# Fitting a nanobody to the helices and loops of an Aha1-like domain

How does a binder grip a surface that mixes greasy side chains, charged groups and glycine-rich loops? Hydrophobic patches call for a matching shape, while glycines offer only backbone, whose polar groups are costly to bury without a partner. This is the problem posed by our target, the Activator of Hsp90 ATPase homologue 1/2-like C-terminal domain-containing protein from Actinomycetes.

Target sequence: MSHSLVQVYTVYINAPASKVWAAITTSEGNNEWGYGGDLEVELTPGGSYRNLTTPAMRAIGMGDVAVTGVVEKVEEEKLLVLSWLPSWHPDSTPTRLTWELSEFDGPVTRVVLTHDATAAPEYADELAGGDDPNQGGGGWPWSLSGLKTYCETGGRLAGSGSDGHDFE

The binder is a 118-residue nanobody with three binding loops, CDR1 to CDR3.

Starting sequence: EVQLVESGGGLVQPGRSLTLSCAASGFFFSFSVFGWYRQAPGKQRELVAAIIASYTKYADSVKGRFTISRDNAKNSIYLQMNSLRPEDTALYYCAAVDLFTPDREMYWGQGTQVTVSS

Numbering is sequential along each chain and follows no antibody scheme. All structures and binding outcomes here are computational estimates, and none has been measured. Each round mutates the template, meaning the best binder so far.

## CDR1 and its neighbouring loops

Round 1 makes F27S+F28T. Binder F27 grazes target P133 and N134, while F28 rests on target W142 and A158. Against the target, this variant shows a predicted loss in affinity. No reliable pose emerges, so lost aromatic packing is only a plausible explanation.

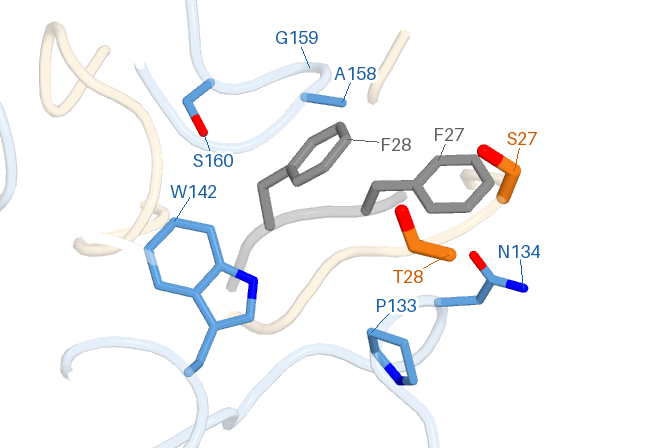
F27S+F28T laid onto the template's pose near target P133, W142 and A158, with old side chains gray, new ones orange and target residues blue. Throughout, dashed lines are the polar contacts of just the one model drawn; only those that persist from model to model count as bonds in the text.

Round 2, Y55T+F100N, replaces two rings that lean on target W88, with Y55 also covering target P90. Binding is expected to stay level with the template. T55 only brushes P90 and N100 meets target G137, but new contacts from binder F31 and D103 may compensate.

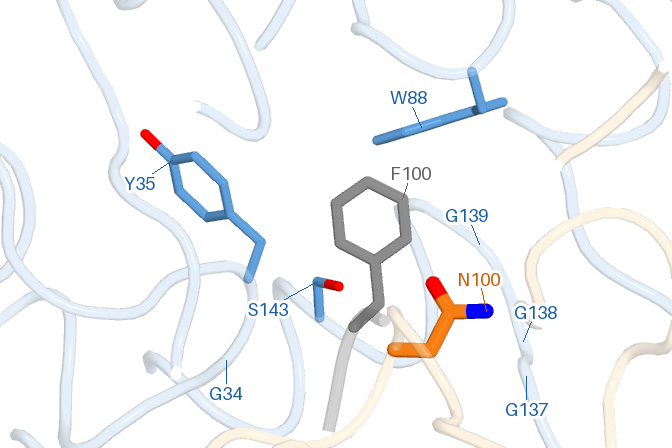
F100N beside target Y35, W88 and G137.

Round 3, F27Y+T101V, changes residues that skim target P133 and N134, and target Y35, respectively. The binder's modelled hold is unchanged. Y27 grazes target Q135 and V101 finds no steady partner, suggesting that both are peripheral in this pose.

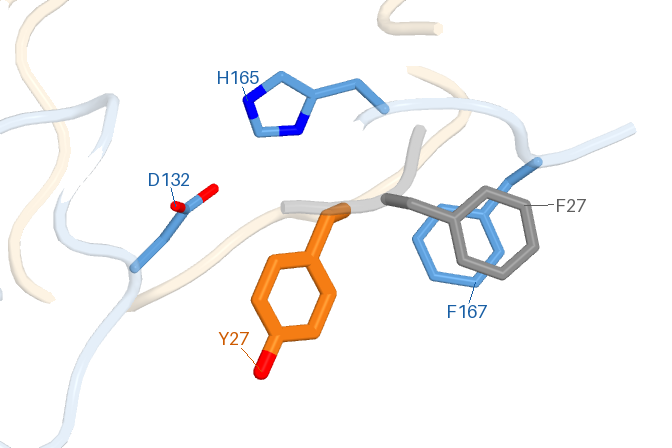
F27Y near target D132, H165 and F167, with the old binder laid onto the new pose.

Round 4 makes F28S+S30Q+I52N. F28 lies on target W142 and A158, S30 brushes target G137, and I52 meets target M62 and W88. Given these mutations, the binder is predicted to bind worse. It cannot be placed confidently, though exchanging two hydrophobic contacts for polar groups could explain the loss.

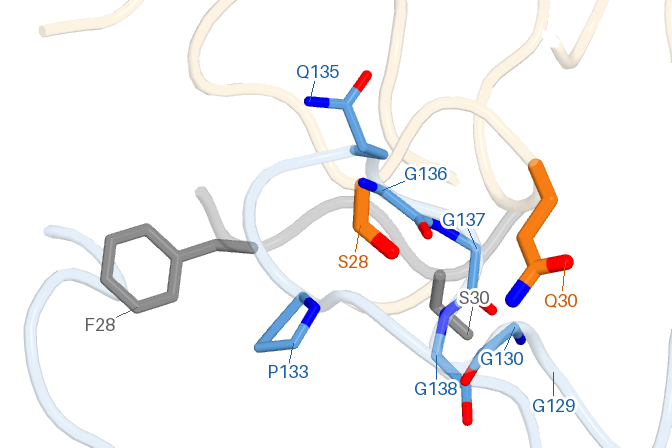
F28S+S30Q laid onto the template's pose near target Q135 to G138.

Round 5, F28H+S30R, again alters the residues facing target W142 and G137. The computed result is a gain in affinity, and this becomes the template. In a shifted pose, H28 has no steady contact, R30 takes over W142, and binder R104 hydrogen-bonds to the backbone of target G34. Arginine can lie well against an aromatic face, which may contribute.

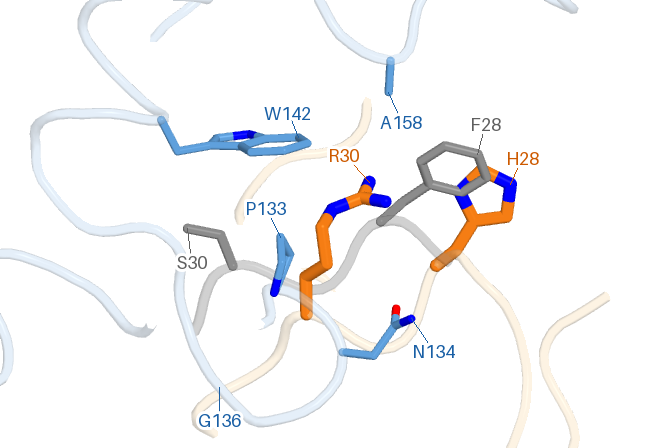
F28H+S30R near target W142 and A158, with the old binder laid onto the new pose.

## CDR2 and CDR3 around target W88 and I60

Round 6 makes Y55W+R104K. Y55 covers target W88 and P90. R104 hydrogen-bonds to the backbone of target N31, G34 and G36 but sits near the positive target R156. Binding is expected to increase greatly, and both mutations are carried forward. As the pose shifts, W55 additionally covers target G61 and M62, and binder S54 forms a backbone-to-backbone hydrogen bond with W88. K104 lies along target Y35, G36 and T54. The broader ring and reduced charge repulsion may both help.

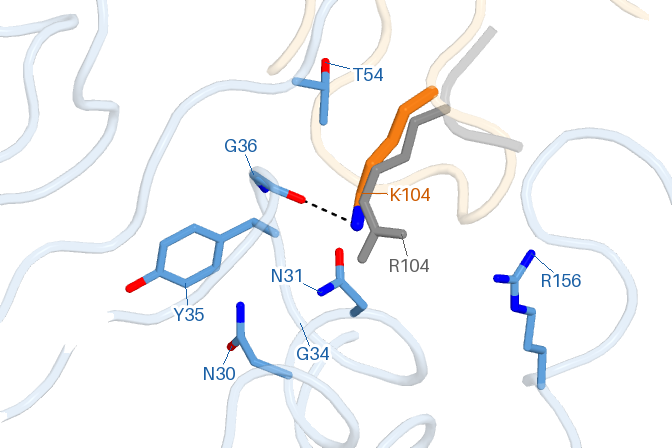
R104K among target Y35, G36, T54 and R156.

Round 7 makes E105N+M106L. E105 grazes target A56, and M106 spans the target's helical A56, A59 and I60. The predicted hold is much weaker. L106 misses A59, the pose moves, and binder S54 loses its bond to target W88. Branched leucine may fit this helix less well than flexible methionine, although N105 could share the blame.

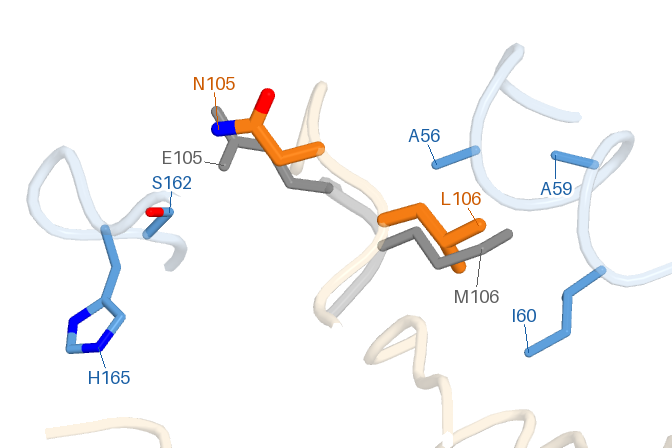
E105N+M106L beside target A56, A59 and I60.

Round 8 makes H28L+R30H+P102Y. In the current template, H28 hydrogen-bonds to the backbone of target Q135 and lies against target G137, G138 and W142. R30 skims the region around target E126, and P102 meets target R156. The variant is predicted to bind far worse. Y102 adds target E32, W33 and S160, but L28 and H30 merely brush target G136. The added bulk may shift the binder at CDR1's expense.

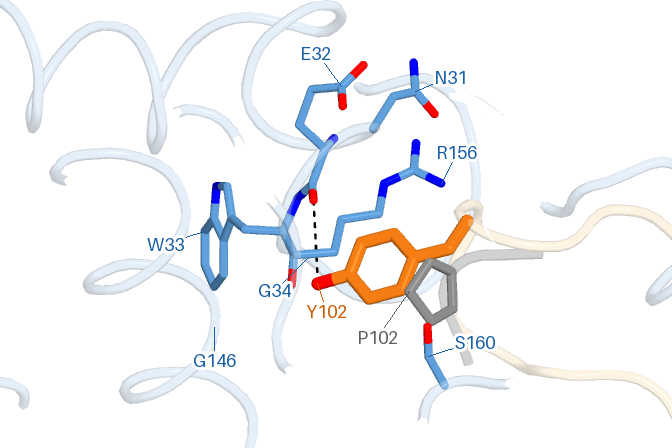
P102Y among target E32, W33, R156 and S160.

Round 9 makes W55N+F100L+T101D. W55 covers the patch around target W88, F100 meets target Y35, G138, G139 and W142, and T101 grazes target S160. The prediction is a loss in affinity. L100 keeps most of the ring's partners, but N55 scarcely reaches its patch and the S54 backbone bond disappears. A new salt bridge from binder D103 to target R156 apparently cannot compensate.

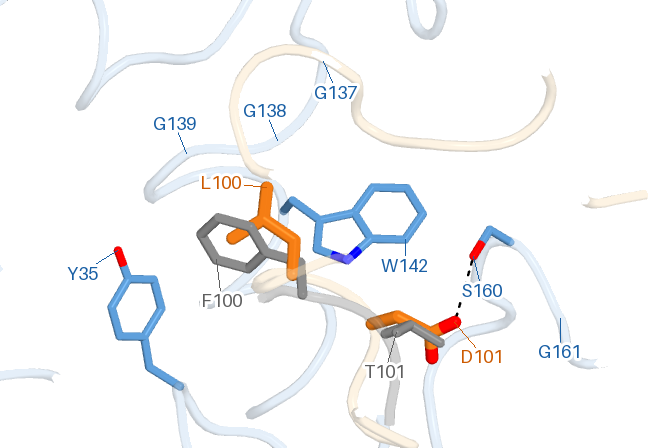
F100L+T101D near target Y35, W142 and S160.

Round 10, G26N+W55D+M106I, changes a glycine skimming target Q135, the ring on target W88 and the methionine on the target helix. Binding is expected to decrease sharply. D55 only grazes target P90, I106 retains just target A56, and the S54 backbone bond breaks. Uncovering two hydrophobic patches together is the probable cost.

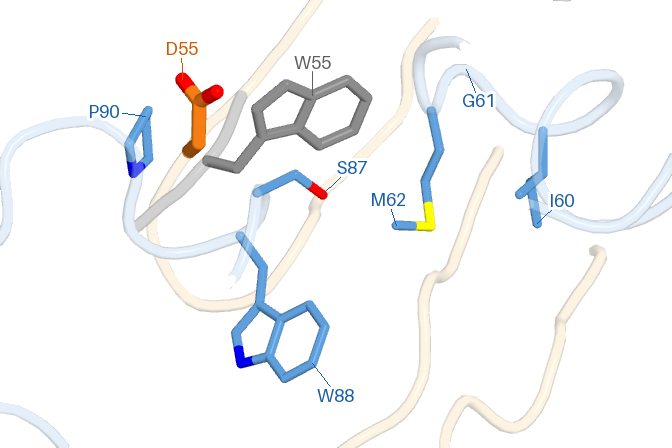
W55D beside target G61, M62, W88 and P90.

Round 11 makes I52G+A53S+F100L. I52 and A53 rest on target W88, A53 also meets target H89, and F100 sits by target Y35 and W142. The modelled hold is far weaker. S53 hydrogen-bonds to W88's backbone, but S54's backbone bond is lost, G52 has no steady contact, and L100 moves to target E126. Glycine may leave CDR2 too loose.

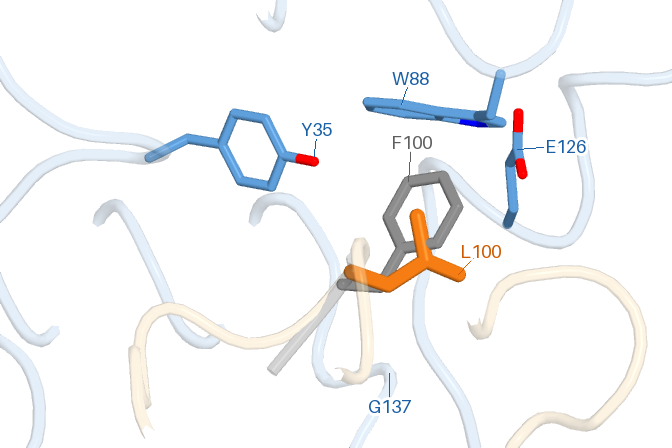
F100L near target Y35, W88 and E126, with the old binder laid onto the new pose.

## The rim and centre of the interface

Round 12 makes F29H+K57Q. F29 brushes target Q135, and K57 lies against target G61. The binder is expected to bind much worse. H29 reaches target P133, while the shifted pose takes binder H28 off target G137 and W142, and binder F31 off target E126. The new contact seems a poor trade for these.

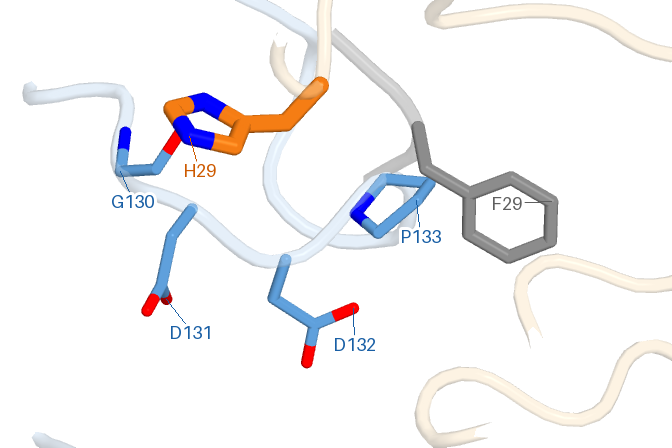
F29H near target G130 to P133, with the old binder laid onto the new pose.

Round 13 makes F29Y+S54G+M106T, at residues that respectively graze target Q135, bond to target W88 and cover the target helix. A large loss in affinity is computed. There is no dependable pose to inspect, but a floppier CDR2 and poorer helix coverage are both possible.

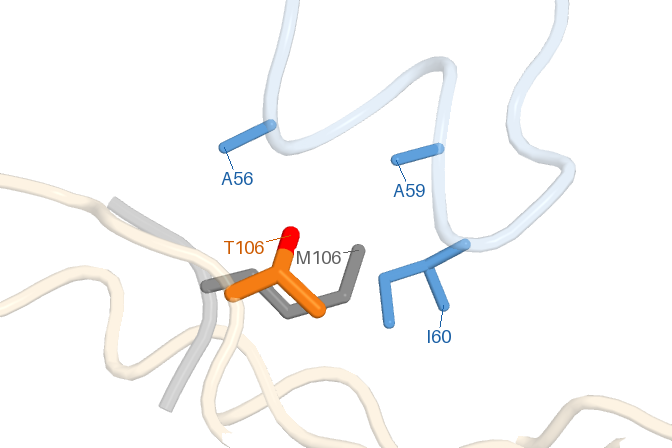
M106T beside target A56, A59 and I60.

Round 14 makes F31L+I52A+E105N. F31 contacts target E126, G138 and G139, I52 meets target W88, and E105 skims target A56. Binding is expected to increase greatly, making this the template. L31 bridges target W88, E126 and L127, while A52 still reaches W88. Binder W55 and K57 gain hydrogen bonds to the backbone of target S87 and G61, respectively. Smaller hydrophobic side chains may let the loops settle closer, though no mutation is tested alone.

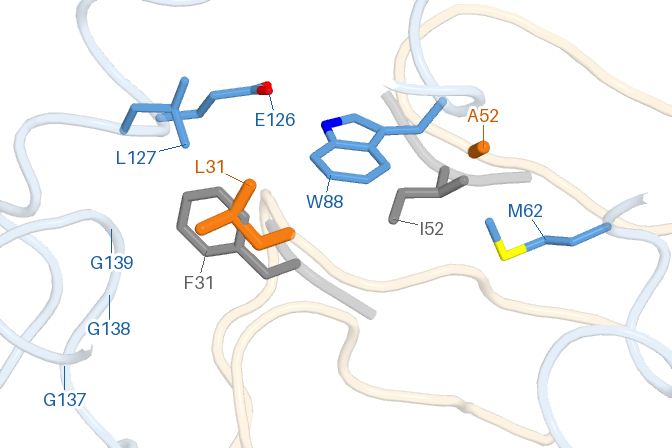
F31L+I52A among target W88, E126 and L127.

Round 15 makes H28S+V33F+A96F. H28 lies on target G137, G138 and W142, V33 meets target I60 and M62, and A96 grazes I60. The predicted hold is much weaker. No trustworthy pose results, but two new rings could crowd I60 while serine gives up histidine's reach.

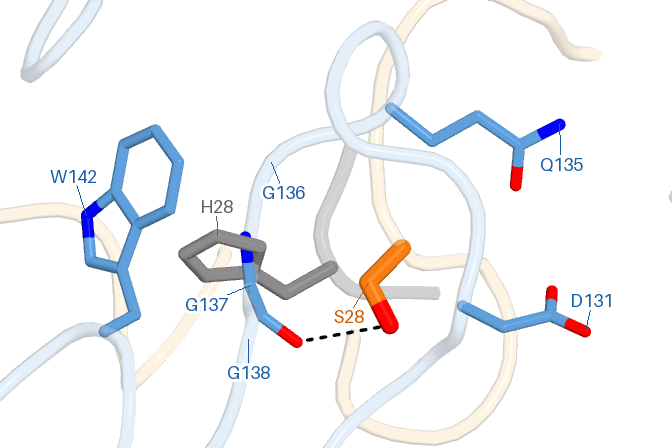
H28S near target G137, G138 and W142.

Round 16 makes R30N+V97T+L99T. R30 now rests on target E126, and V97 on target A56, M57 and I60. L99 nestles against target M57, M62 and W88. With these mutations, the binder is predicted to bind far worse. N30 hardly reaches E126, T97 loses I60, and T99 loses M57. Threonine is probably too polar for this patch, and at position 99 too short.

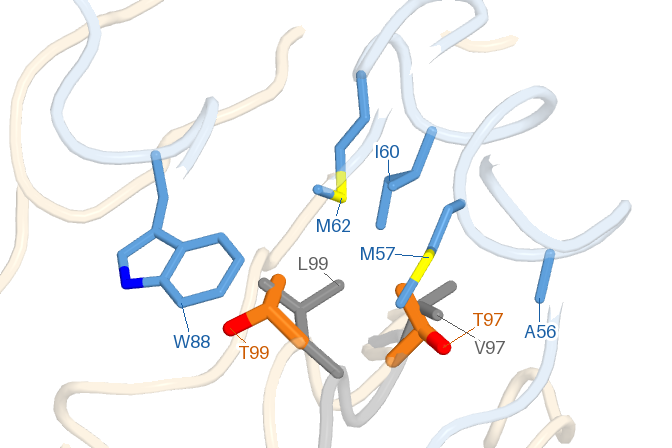
V97T+L99T against target M57, I60, M62 and W88.

Round 17, R30N+W55Y, changes the arginine on target E126 and the ring spanning target G61, M62, W88 and P90. The computed loss in affinity is large. Y55 keeps W88 and P90 but loses the others, along with the hydrogen bond to target S87. N30 only skims E126, and binder L31 leaves target W88 and L127. Lost reach at either mutated position could be responsible.

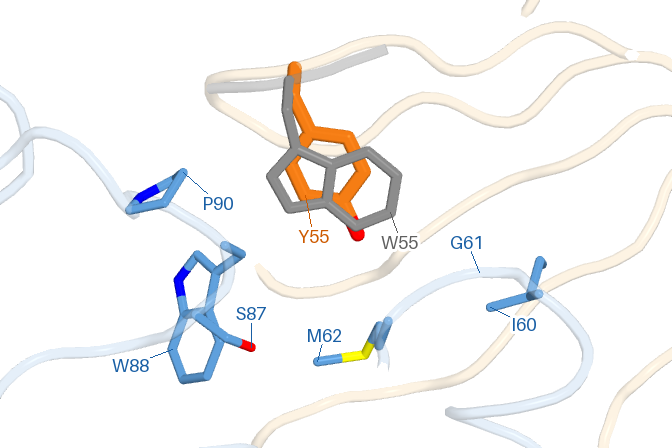
W55Y beside target M62, S87, W88 and P90.

Round 18 makes S54D+F100L. S54 hydrogen-bonds to target W88 and H89, and F100 occupies a pocket lined by target Y35, W84, W88, L127, G139 and W140. Binding is expected to stay level, so the template stands. D54 preserves the backbone bond despite the nearby negative target E122, and L100 settles on target Y35, G138 and W142. New contacts from binder K104 may offset what is lost.

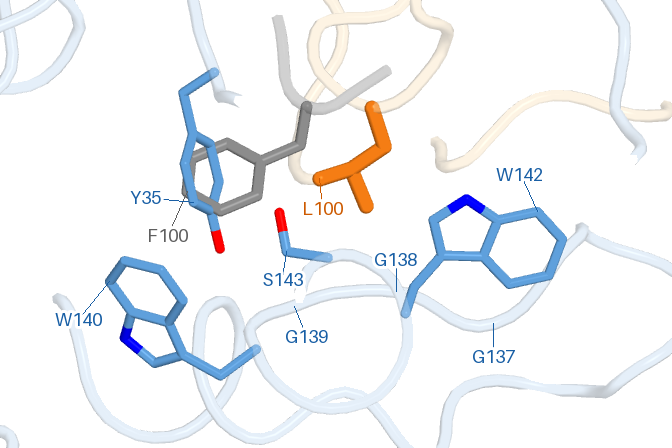
F100L among target Y35, G138, W140 and W142.

## The whole interface

The best design comes from round 14 and carries F28H+S30R+F31L+I52A+Y55W+R104K+E105N. It has a confidently modelled interface and is predicted to bind far better than the start.

Final sequence: EVQLVESGGGLVQPGRSLTLSCAASGFHFRLSVFGWYRQAPGKQRELVAAIAASWTKYADSVKGRFTISRDNAKNSIYLQMNSLRPEDTALYYCAAVDLFTPDKNMYWGQGTQVTVSS

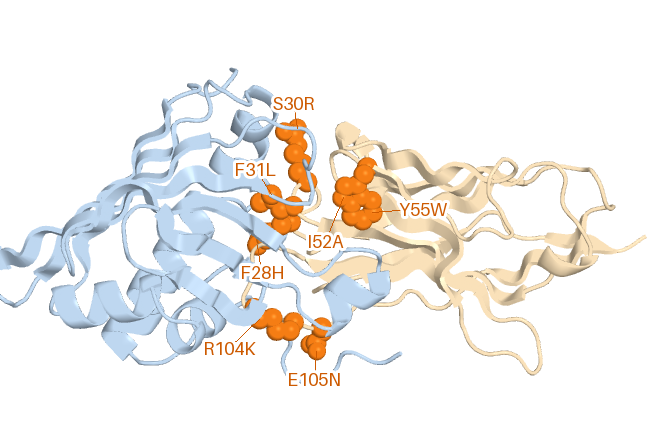
The final complex, with the target pale blue, the binder pale orange and side chains that differ from the start as orange spheres.

Because mutations always come in groups, preferences at single positions remain inferences. The predictions favor hydrophobic cover for the target's A56 to M62 stretch, supplied by binder V33, L47, V97, L99 and a flexible M106. Around target W88, they favor a broad tryptophan at binder position 55, modest hydrophobic residues at 31 and 52, and a backbone hydrogen bond from 54, which serine or aspartate can provide. At the edges, they favor binder H28 against the target's glycine loop, a long R30 reaching target E126, and lysine at 104. Binder position 100 appears more forgiving, accepting leucine alongside S54D.

The predictions argue against small polar replacements for binder W55, V97 and L99, branched residues at 106, glycine at 52 or 54, and added rings at 33 and 96. They also discourage gaining a contact at the rim if it pulls CDR1 or CDR2 away from its existing partners.